Student: The target is a response regulator from Salinicoccus, possibly just one domain of it, with this sequence: MVERTEIHVVEPDEVFRRILIRTLEDGNDVEQLGVHGYSDGYDFMERYRYGEARCIYIINDILPKKNGIELVQHIRKTDIEGVIYFMTRSNTEEEMVYALNMGVDSYFIKPFNLKVFQARINRLVNRGENLWV

The starting design is a nanobody: EVQLLESGGGEVQPGGSLRLSCAASGFTFSLSRLSWYRQAPGKQREWVSTIFVGSLIKYAESVKGRFTISRDNAKNTLYLQMSSLRAEDTAVYYCARRPVGGGGDYDGDGLVWGQGTLVTVKP

Computed backbone of the complex, before any changes:
């Protein structure tokens, strides 16, 4: 019954992507959590595998080749229960409503505090199987 | 305090119809992703349908074409219209809410569940 959590980070900036992955892996059991990084929309489409694991997606809204909304649409074809966060510099009401209408669940507004980022994601990771069943 | 209360369950013959309701309070209903789940006796809880904030709606393959999810934001009520019911649809049906955050992020504990309403489809 205990399910592994898979986190997918789509961020074009290699240095920031590595920082995010490191932050998410810190203090977590690798048997319970996988963290995967992707440089752009095509990288995500090529390497992403939907399975039975609980998924959290952290996607930069602006991506080369495929934009963040296109990835959300792709994900929602198969993963309805997954949690999708956008990373964005925009905070306009119109952009937020649009993304929510497309299936995004929440945001991190850049620049954001890495400890707050870690804490918010860890709450989802650490909720355990009884929050899903 | 978040509360979800299902109603509308009952007994029905195969091929029949029921409409389930879920009265909600304690959160911003119009900005929430809302779902129906069901659990047959002795089985794990199973996802049925989700309605997102806007017009995006998804259904489990087993209920596509037979069930319709909808919401009334003015009444803070989620609905599930069930038709062409089959014996395998017998279950306790639950509405569920997943917390949604924005730039200021709101704390949530994952899916919040109602107490459920029993639907029985007699063979």
């Amino acid at each position: 019954m205990v399910e592994r959590t898979e986190i997918h980070v789509v961020e074009p900036d290699e240095v920031f992507r590595r920082i995010l992955i490191r932050t998410l892996e810190d203090g977590n059991d690798v048997e319970q959590l996988g963290v995967h990084g992707y440089s752009d929309g095509y990288d995500f489409m090529e390497r992403y595998r939907y399975g039975e694991a609980r998924c959290i997606y952290i996607i930069n809204d602006i991506l080369p080749k495929k934009n963040g909304i296109e990835l959300v649409q792709h994900i929602r074809k198969t993963d309805i229960e997954g949690v999708i966060y956008f990373m964005t510099r925009s905070n306009t009401e119109e952009e937020m409503v649009y993304a929510l209408n497309m299936g995004v669940d929440s945001y991190f507004i850049k620049p954001f505090n890495l400890k707050v980022f870690q804490a918010r994601i860890n709450r989802l990771v650490n909720r355990g199987e009884n929050l899903w069943v | 305090e978040v509360q979800l209360l299902e109603s509308g369950g009952g007994e029905v013959q195969p091929g029949g119809s029921l409409r389930l309701s879920c009265a909600a309070s304690g959160f911003t209903f119009s900005l929430s992703r809302l779902s129906w789940y069901r659990q047959a006796p002795g089985k794990q809880r199973e996802w049925v349908s989700t309605i997102f904030v806007g017009s995006l709606i998804k259904y489990a393959e087993s209920v596509k074409g037979r069930f319709t999810i909808s919401r009334d934001n003015a009444k803070n009520t989620l609905y599930l219209q069930m038709s062409s019911l089959r014996a395998e649809d017998t279950a306790v049906y639950y509405c569920a809410r997943r917390p949604v955050g924005g730039g200021g992020d709101y704390d949530g504990d994952g899916l919040v569940w109602g107490q459920g309403t029993l639907v029985t489809v007699k063979p």

How does it sit on the target?

Tutor: Every structure and binding outcome here is predicted rather than measured. The binder's W47, T50, F52 and K58 gather around I80 in a target loop, while its V53 and G54 meet the target's helical L100 and N101. R33 in CDR1 forms a salt bridge with target D105. In CDR3, G101 pairs backbones with that same aspartate, and D107 forms a salt bridge with target R123.

Student: What do the binder substitutions G101→L and D109→L do in CDR3?

Tutor: Predicted binding is essentially unchanged. Binder L101 keeps the backbone pairing and rests against target L100 and Y107, but loses a hydrogen bond to target S106. Binder L109 only grazes the target. Gains and losses may cancel, and the start remains the working design.

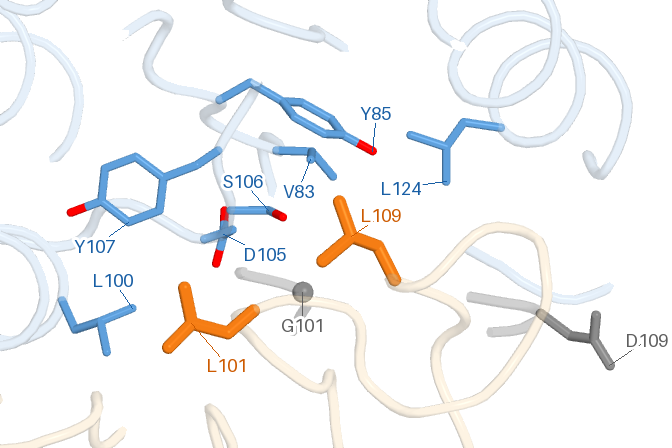
G101→L and D109→L near target L100, D105 and Y107, with old side chains gray, new ones orange and target residues blue. These views use one predicted model apiece and draw its polar contacts as dashes; the discussion ignores those that don't recur across predictions.

Student: And D107→W, in the same loop?

Tutor: Predicted affinity holds steady, so it is not kept. The tryptophan trades the salt bridge with target R123 for contact with target S106, suggesting that the bridge is replaceable.

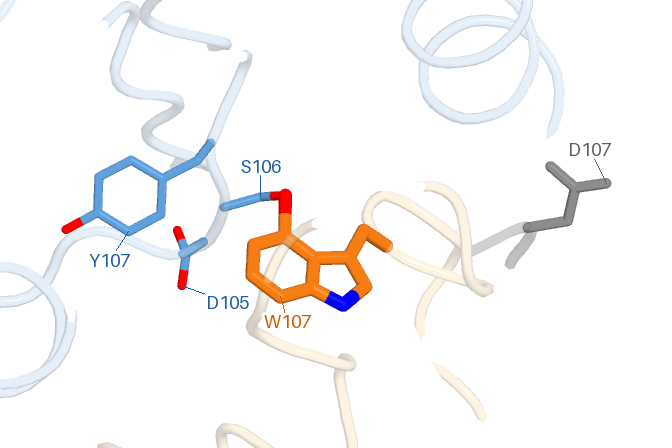
D107→W near target D105, S106 and Y107, with the old binder laid onto the new pose.

Student: What about G110→Y?

Tutor: Again, predicted binding is unchanged. Where glycine has no stable contact, this CDR3 tyrosine lies against target R123, R127 and L131. The added contact brings no evident benefit, and glycine stays.

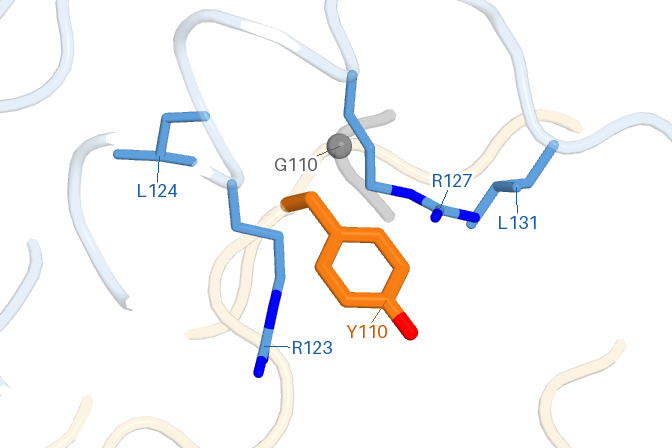
G110→Y near target R123, R127 and L131.

Student: How do R33→K, L56→D, G108→S and D109→N fare together?

Tutor: Predicted binding is greatly reduced, and no reliable pose emerges. In the working design, binder positions 56, 108 and 109 only brush the target, whereas R33 bonds to target D105 and the backbone of target I80 and G82. Lysine keeps the charge but lacks arginine's broad array of hydrogen-bond donors. That may matter, though this step cannot isolate it.

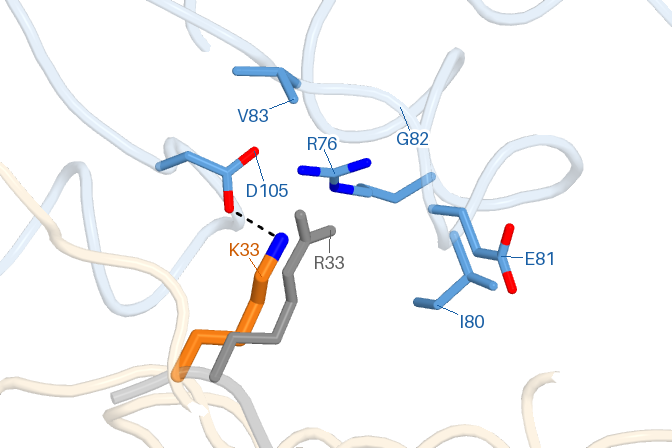
R33→K near target I80, G82 and D105.

Student: What happens with R33→Y and F52→E?

Tutor: This variant is predicted to bind far more weakly, with no dependable placement. Tyrosine cannot supply the salt bridge, and glutamate replaces a CDR2 ring lying against target R76, I80 and G103. Either change could be responsible.

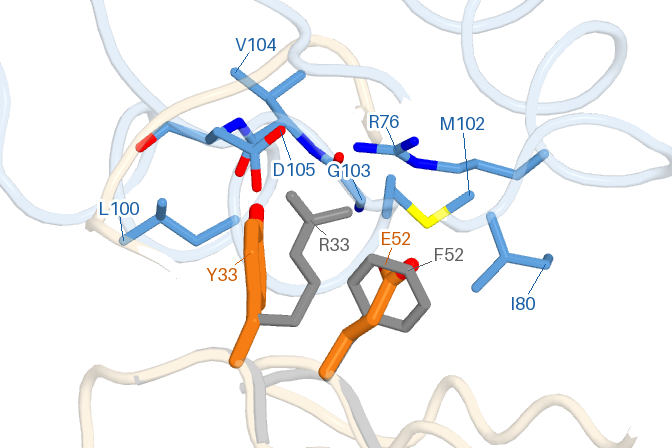
R33→Y and F52→E near target R76, I80 and D105, with the variant laid onto the earlier design's pose.

Student: And Y106→R, in CDR3?

Tutor: Predicted affinity increases, and this becomes the working design. The tyrosine has no lasting contact, and the arginine only skims target R123, itself positive. The contacts do not explain the gain.

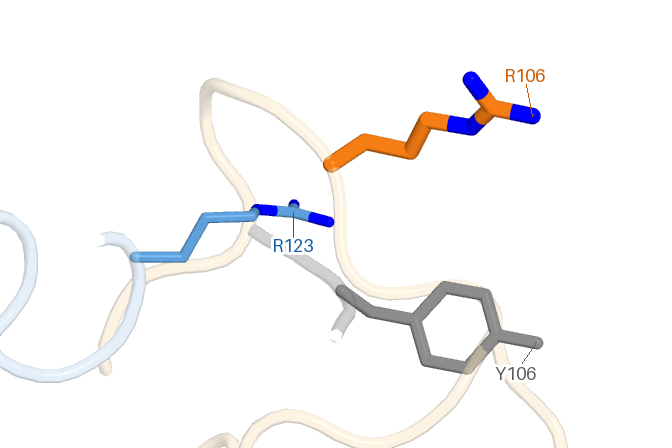
Y106→R near target R123, with the old binder laid onto the new pose.

Student: What comes of R33→P, S55→A, G101→E and L111→F?

Tutor: Predicted affinity decreases sharply, the pose is uncertain, and none is kept. Proline cannot reproduce the bonds from binder R33 to target D105 and the backbone of target I80, E81 and G82. The other replaced residues have little or no contact in this working design. Every replacement of R33 so far accompanies a large loss, which suggests it matters, although it never changes alone.

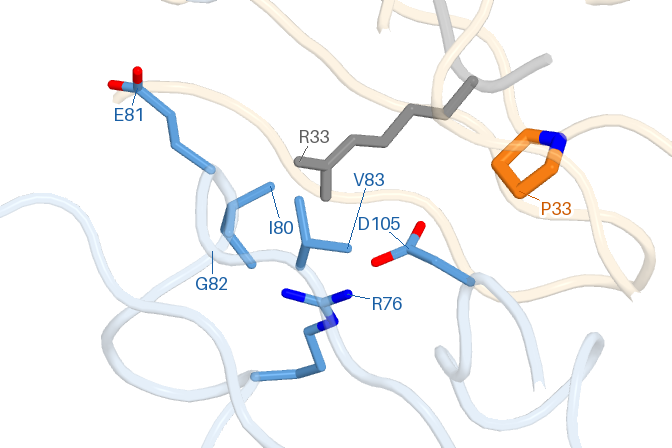
R33→P near target I80, E81, G82 and D105.

Student: How about K58→L with D109→G?

Tutor: Predicted binding is improved, and both carry forward. In CDR3, D109 has no steady partner, but the glycine's backbone hydrogen-bonds to target R127, perhaps because the loop bends more freely. In CDR2, L58 touches target I80 more lightly than lysine does, and binder T50 and F52 lose their packing there. Neither substitution can take sole credit.

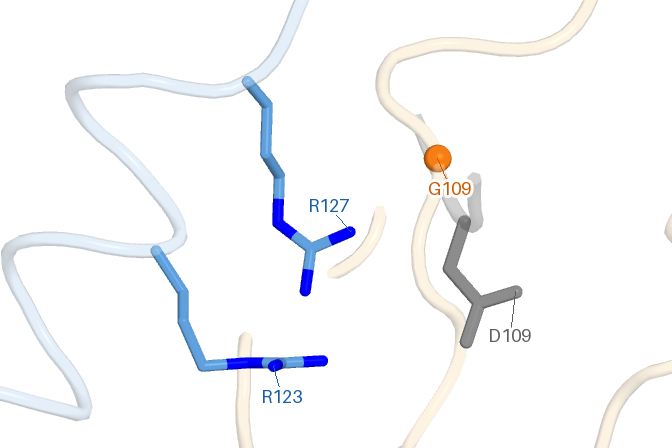
D109→G near target R123 and R127.

Student: What does L56→N do in CDR2?

Tutor: It reduces predicted binding, so the working design stands. Leucine only grazes the target around N101, while asparagine packs against that residue and hydrogen-bonds to its backbone. However, the pose shifts: binder S55 loses a hydrogen bond and packing with target N101, and binder R33 loses its bond to target E81. The new contact may cost more than it returns.

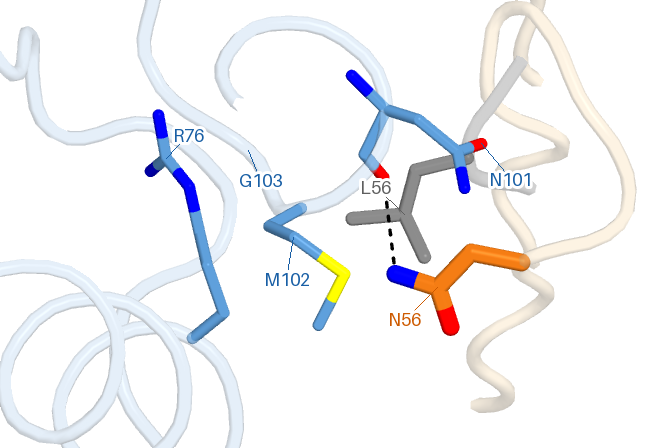
L56→N near target N101, M102 and G103.

Student: And R98→Y, P99→E, V100→I and G108→L, all in CDR3?

Tutor: Predicted binding is much reduced, and they are dropped. Binder Y98 and L108 gain packing on target V83 and R123 respectively, and E99 finds no stable partner. Binder I100 lacks valine's contact with target V83 and its backbone hydrogen bond to target Y85. Losing proline might reshape the loop, but the causes cannot be separated.

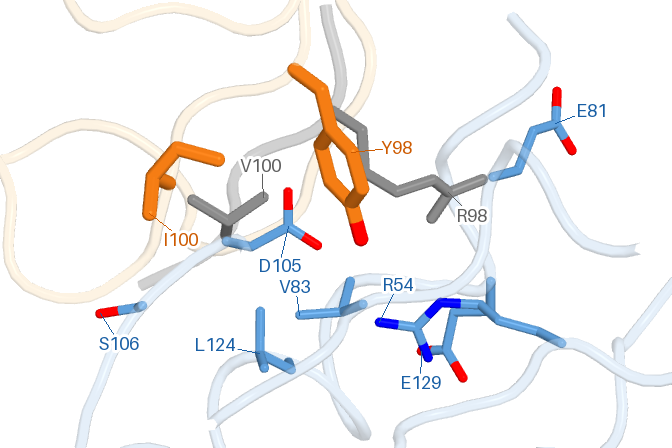
R98→Y and V100→I near target V83, D105 and S106.

Student: What about S55→T, L56→N, G102→P and G104→A?

Tutor: This variant is predicted to bind more tightly and becomes the working design. The pose shifts, with binder T55 and N56 both hydrogen-bonding to target N101. In CDR3, P102 rests on target Y107 and A104 lightly touches the surface, where the glycines contribute little contact. Since L56→N alone is unfavorable, either its value depends on its companions or they outweigh its cost.

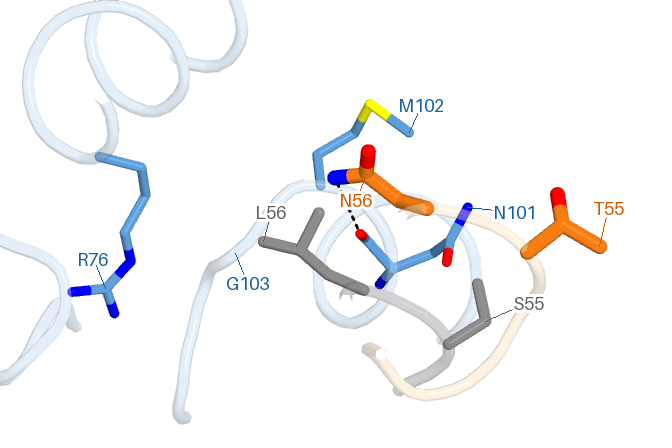
L56→N and S55→T near target N101, M102 and G103.

Student: What is the effect of G108→W?

Tutor: Predicted affinity increases, and the tryptophan joins the working design. Glycine at this CDR3 position hardly reaches the target. The large ring lies across target V83, Y85, D105, S106 and L124, and the residue's backbone hydrogen-bonds to target R123. Covering this partly hydrophobic patch between strands and helix plausibly explains the gain.

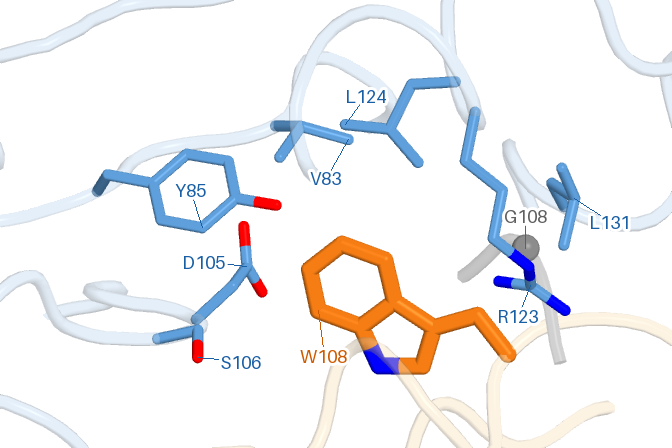
G108→W near target V83, Y85, R123 and L124, with the old binder laid onto the new pose.

Student: How do P99→A, G103→D, D107→Y and W108→G compare?

Tutor: Predicted binding is reduced, so none carries forward. Binder A99, D103 and Y107 make little or no contact, and glycine gives up the tryptophan's broad packing. Given the previous step, losing that ring is the likeliest cause.

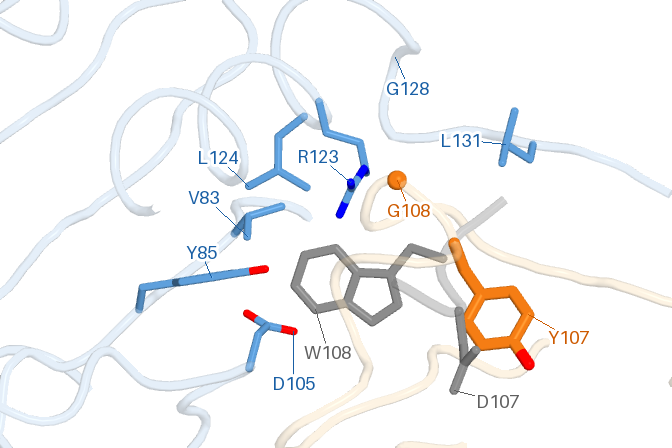
W108→G and D107→Y near target V83, Y85, L124 and L131.

Student: And T50→I with R98→I?

Tutor: Predicted affinity decreases greatly, and the pair is set aside. In CDR2, I50 packs more fully against target I80. But binder R98 by now forms a salt bridge with target D105 and hydrogen-bonds to the backbone of target E81, G82 and W132, whereas isoleucine merely leans on that W132. Losing this polar network probably dominates, though it is not isolated.

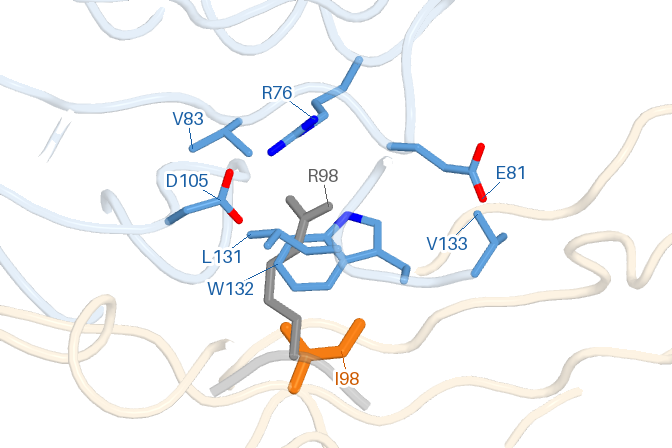
R98→I near target E81, D105 and W132.

Student: What do G101→E and G109→A do?

Tutor: The result is predicted to bind far more weakly and is not kept. Binder G101 hydrogen-bonds through its backbone to target D105 and S106, while glutamate holds no steady contact. Binder position 109 is peripheral either way. Leucine is tolerated at 101 in the earlier setting, so repulsion from target D105 seems likelier than size alone, though the alanine may contribute.

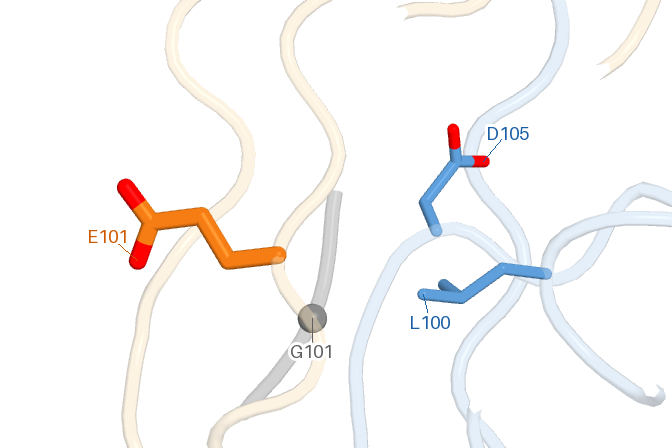
G101→E near target L100 and D105.

Student: Which design is best overall?

Tutor: The one carrying S55→T, L56→N, K58→L, G102→P, G104→A, Y106→R, G108→W and D109→G. It has a confidently modelled interface and is predicted to bind far more tightly than the start. Its sequence is: EVQLLESGGGEVQPGGSLRLSCAASGFTFSLSRLSWYRQAPGKQREWVSTIFVGTNILYAESVKGRFTISRDNAKNTLYLQMSSLRAEDTAVYYCARRPVGPGADRDWGGLVWGQGTLVTVKP

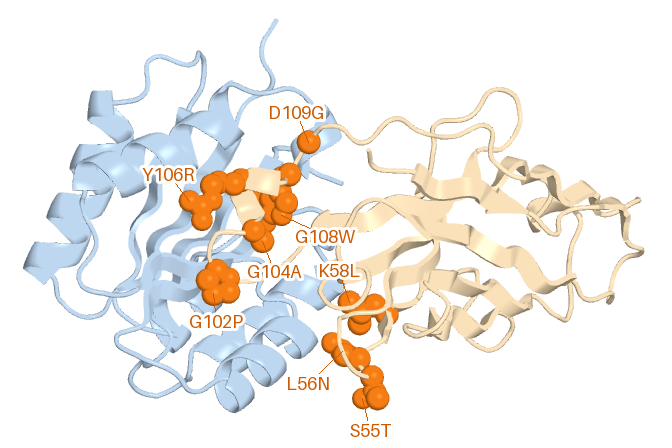
The whole final complex, with the target pale blue, the binder pale orange and side chains that differ from the start as orange spheres.

Student: So what does this target want from a binder?

Tutor: The predictions favor arginines at binder positions 33 and 98, donating hydrogen bonds to the backbone of the target's I80 loop, with R98 also pairing with target D105. Binder W47 and L58 give target I80 a hydrophobic surround, and CDR2 positions 52 to 56 meet target N101 with packing and neutral hydrogen bonds.

In CDR3, they favor a large aromatic at 108 over target V83, Y85 and L124, a backbone at 101 that pairs with target D105, and, for unclear reasons, arginine at 106. Binder P102 rests on target M96 and Y107, and the binder's own D105 forms a salt bridge with target R120.

They disfavor variants that replace R33 or R98, strip the ring from 108, or put glutamate at 101, although those losses all come from combined substitutions. Extra contact alone is not enough: the predictions favor judging each new contact against those it displaces.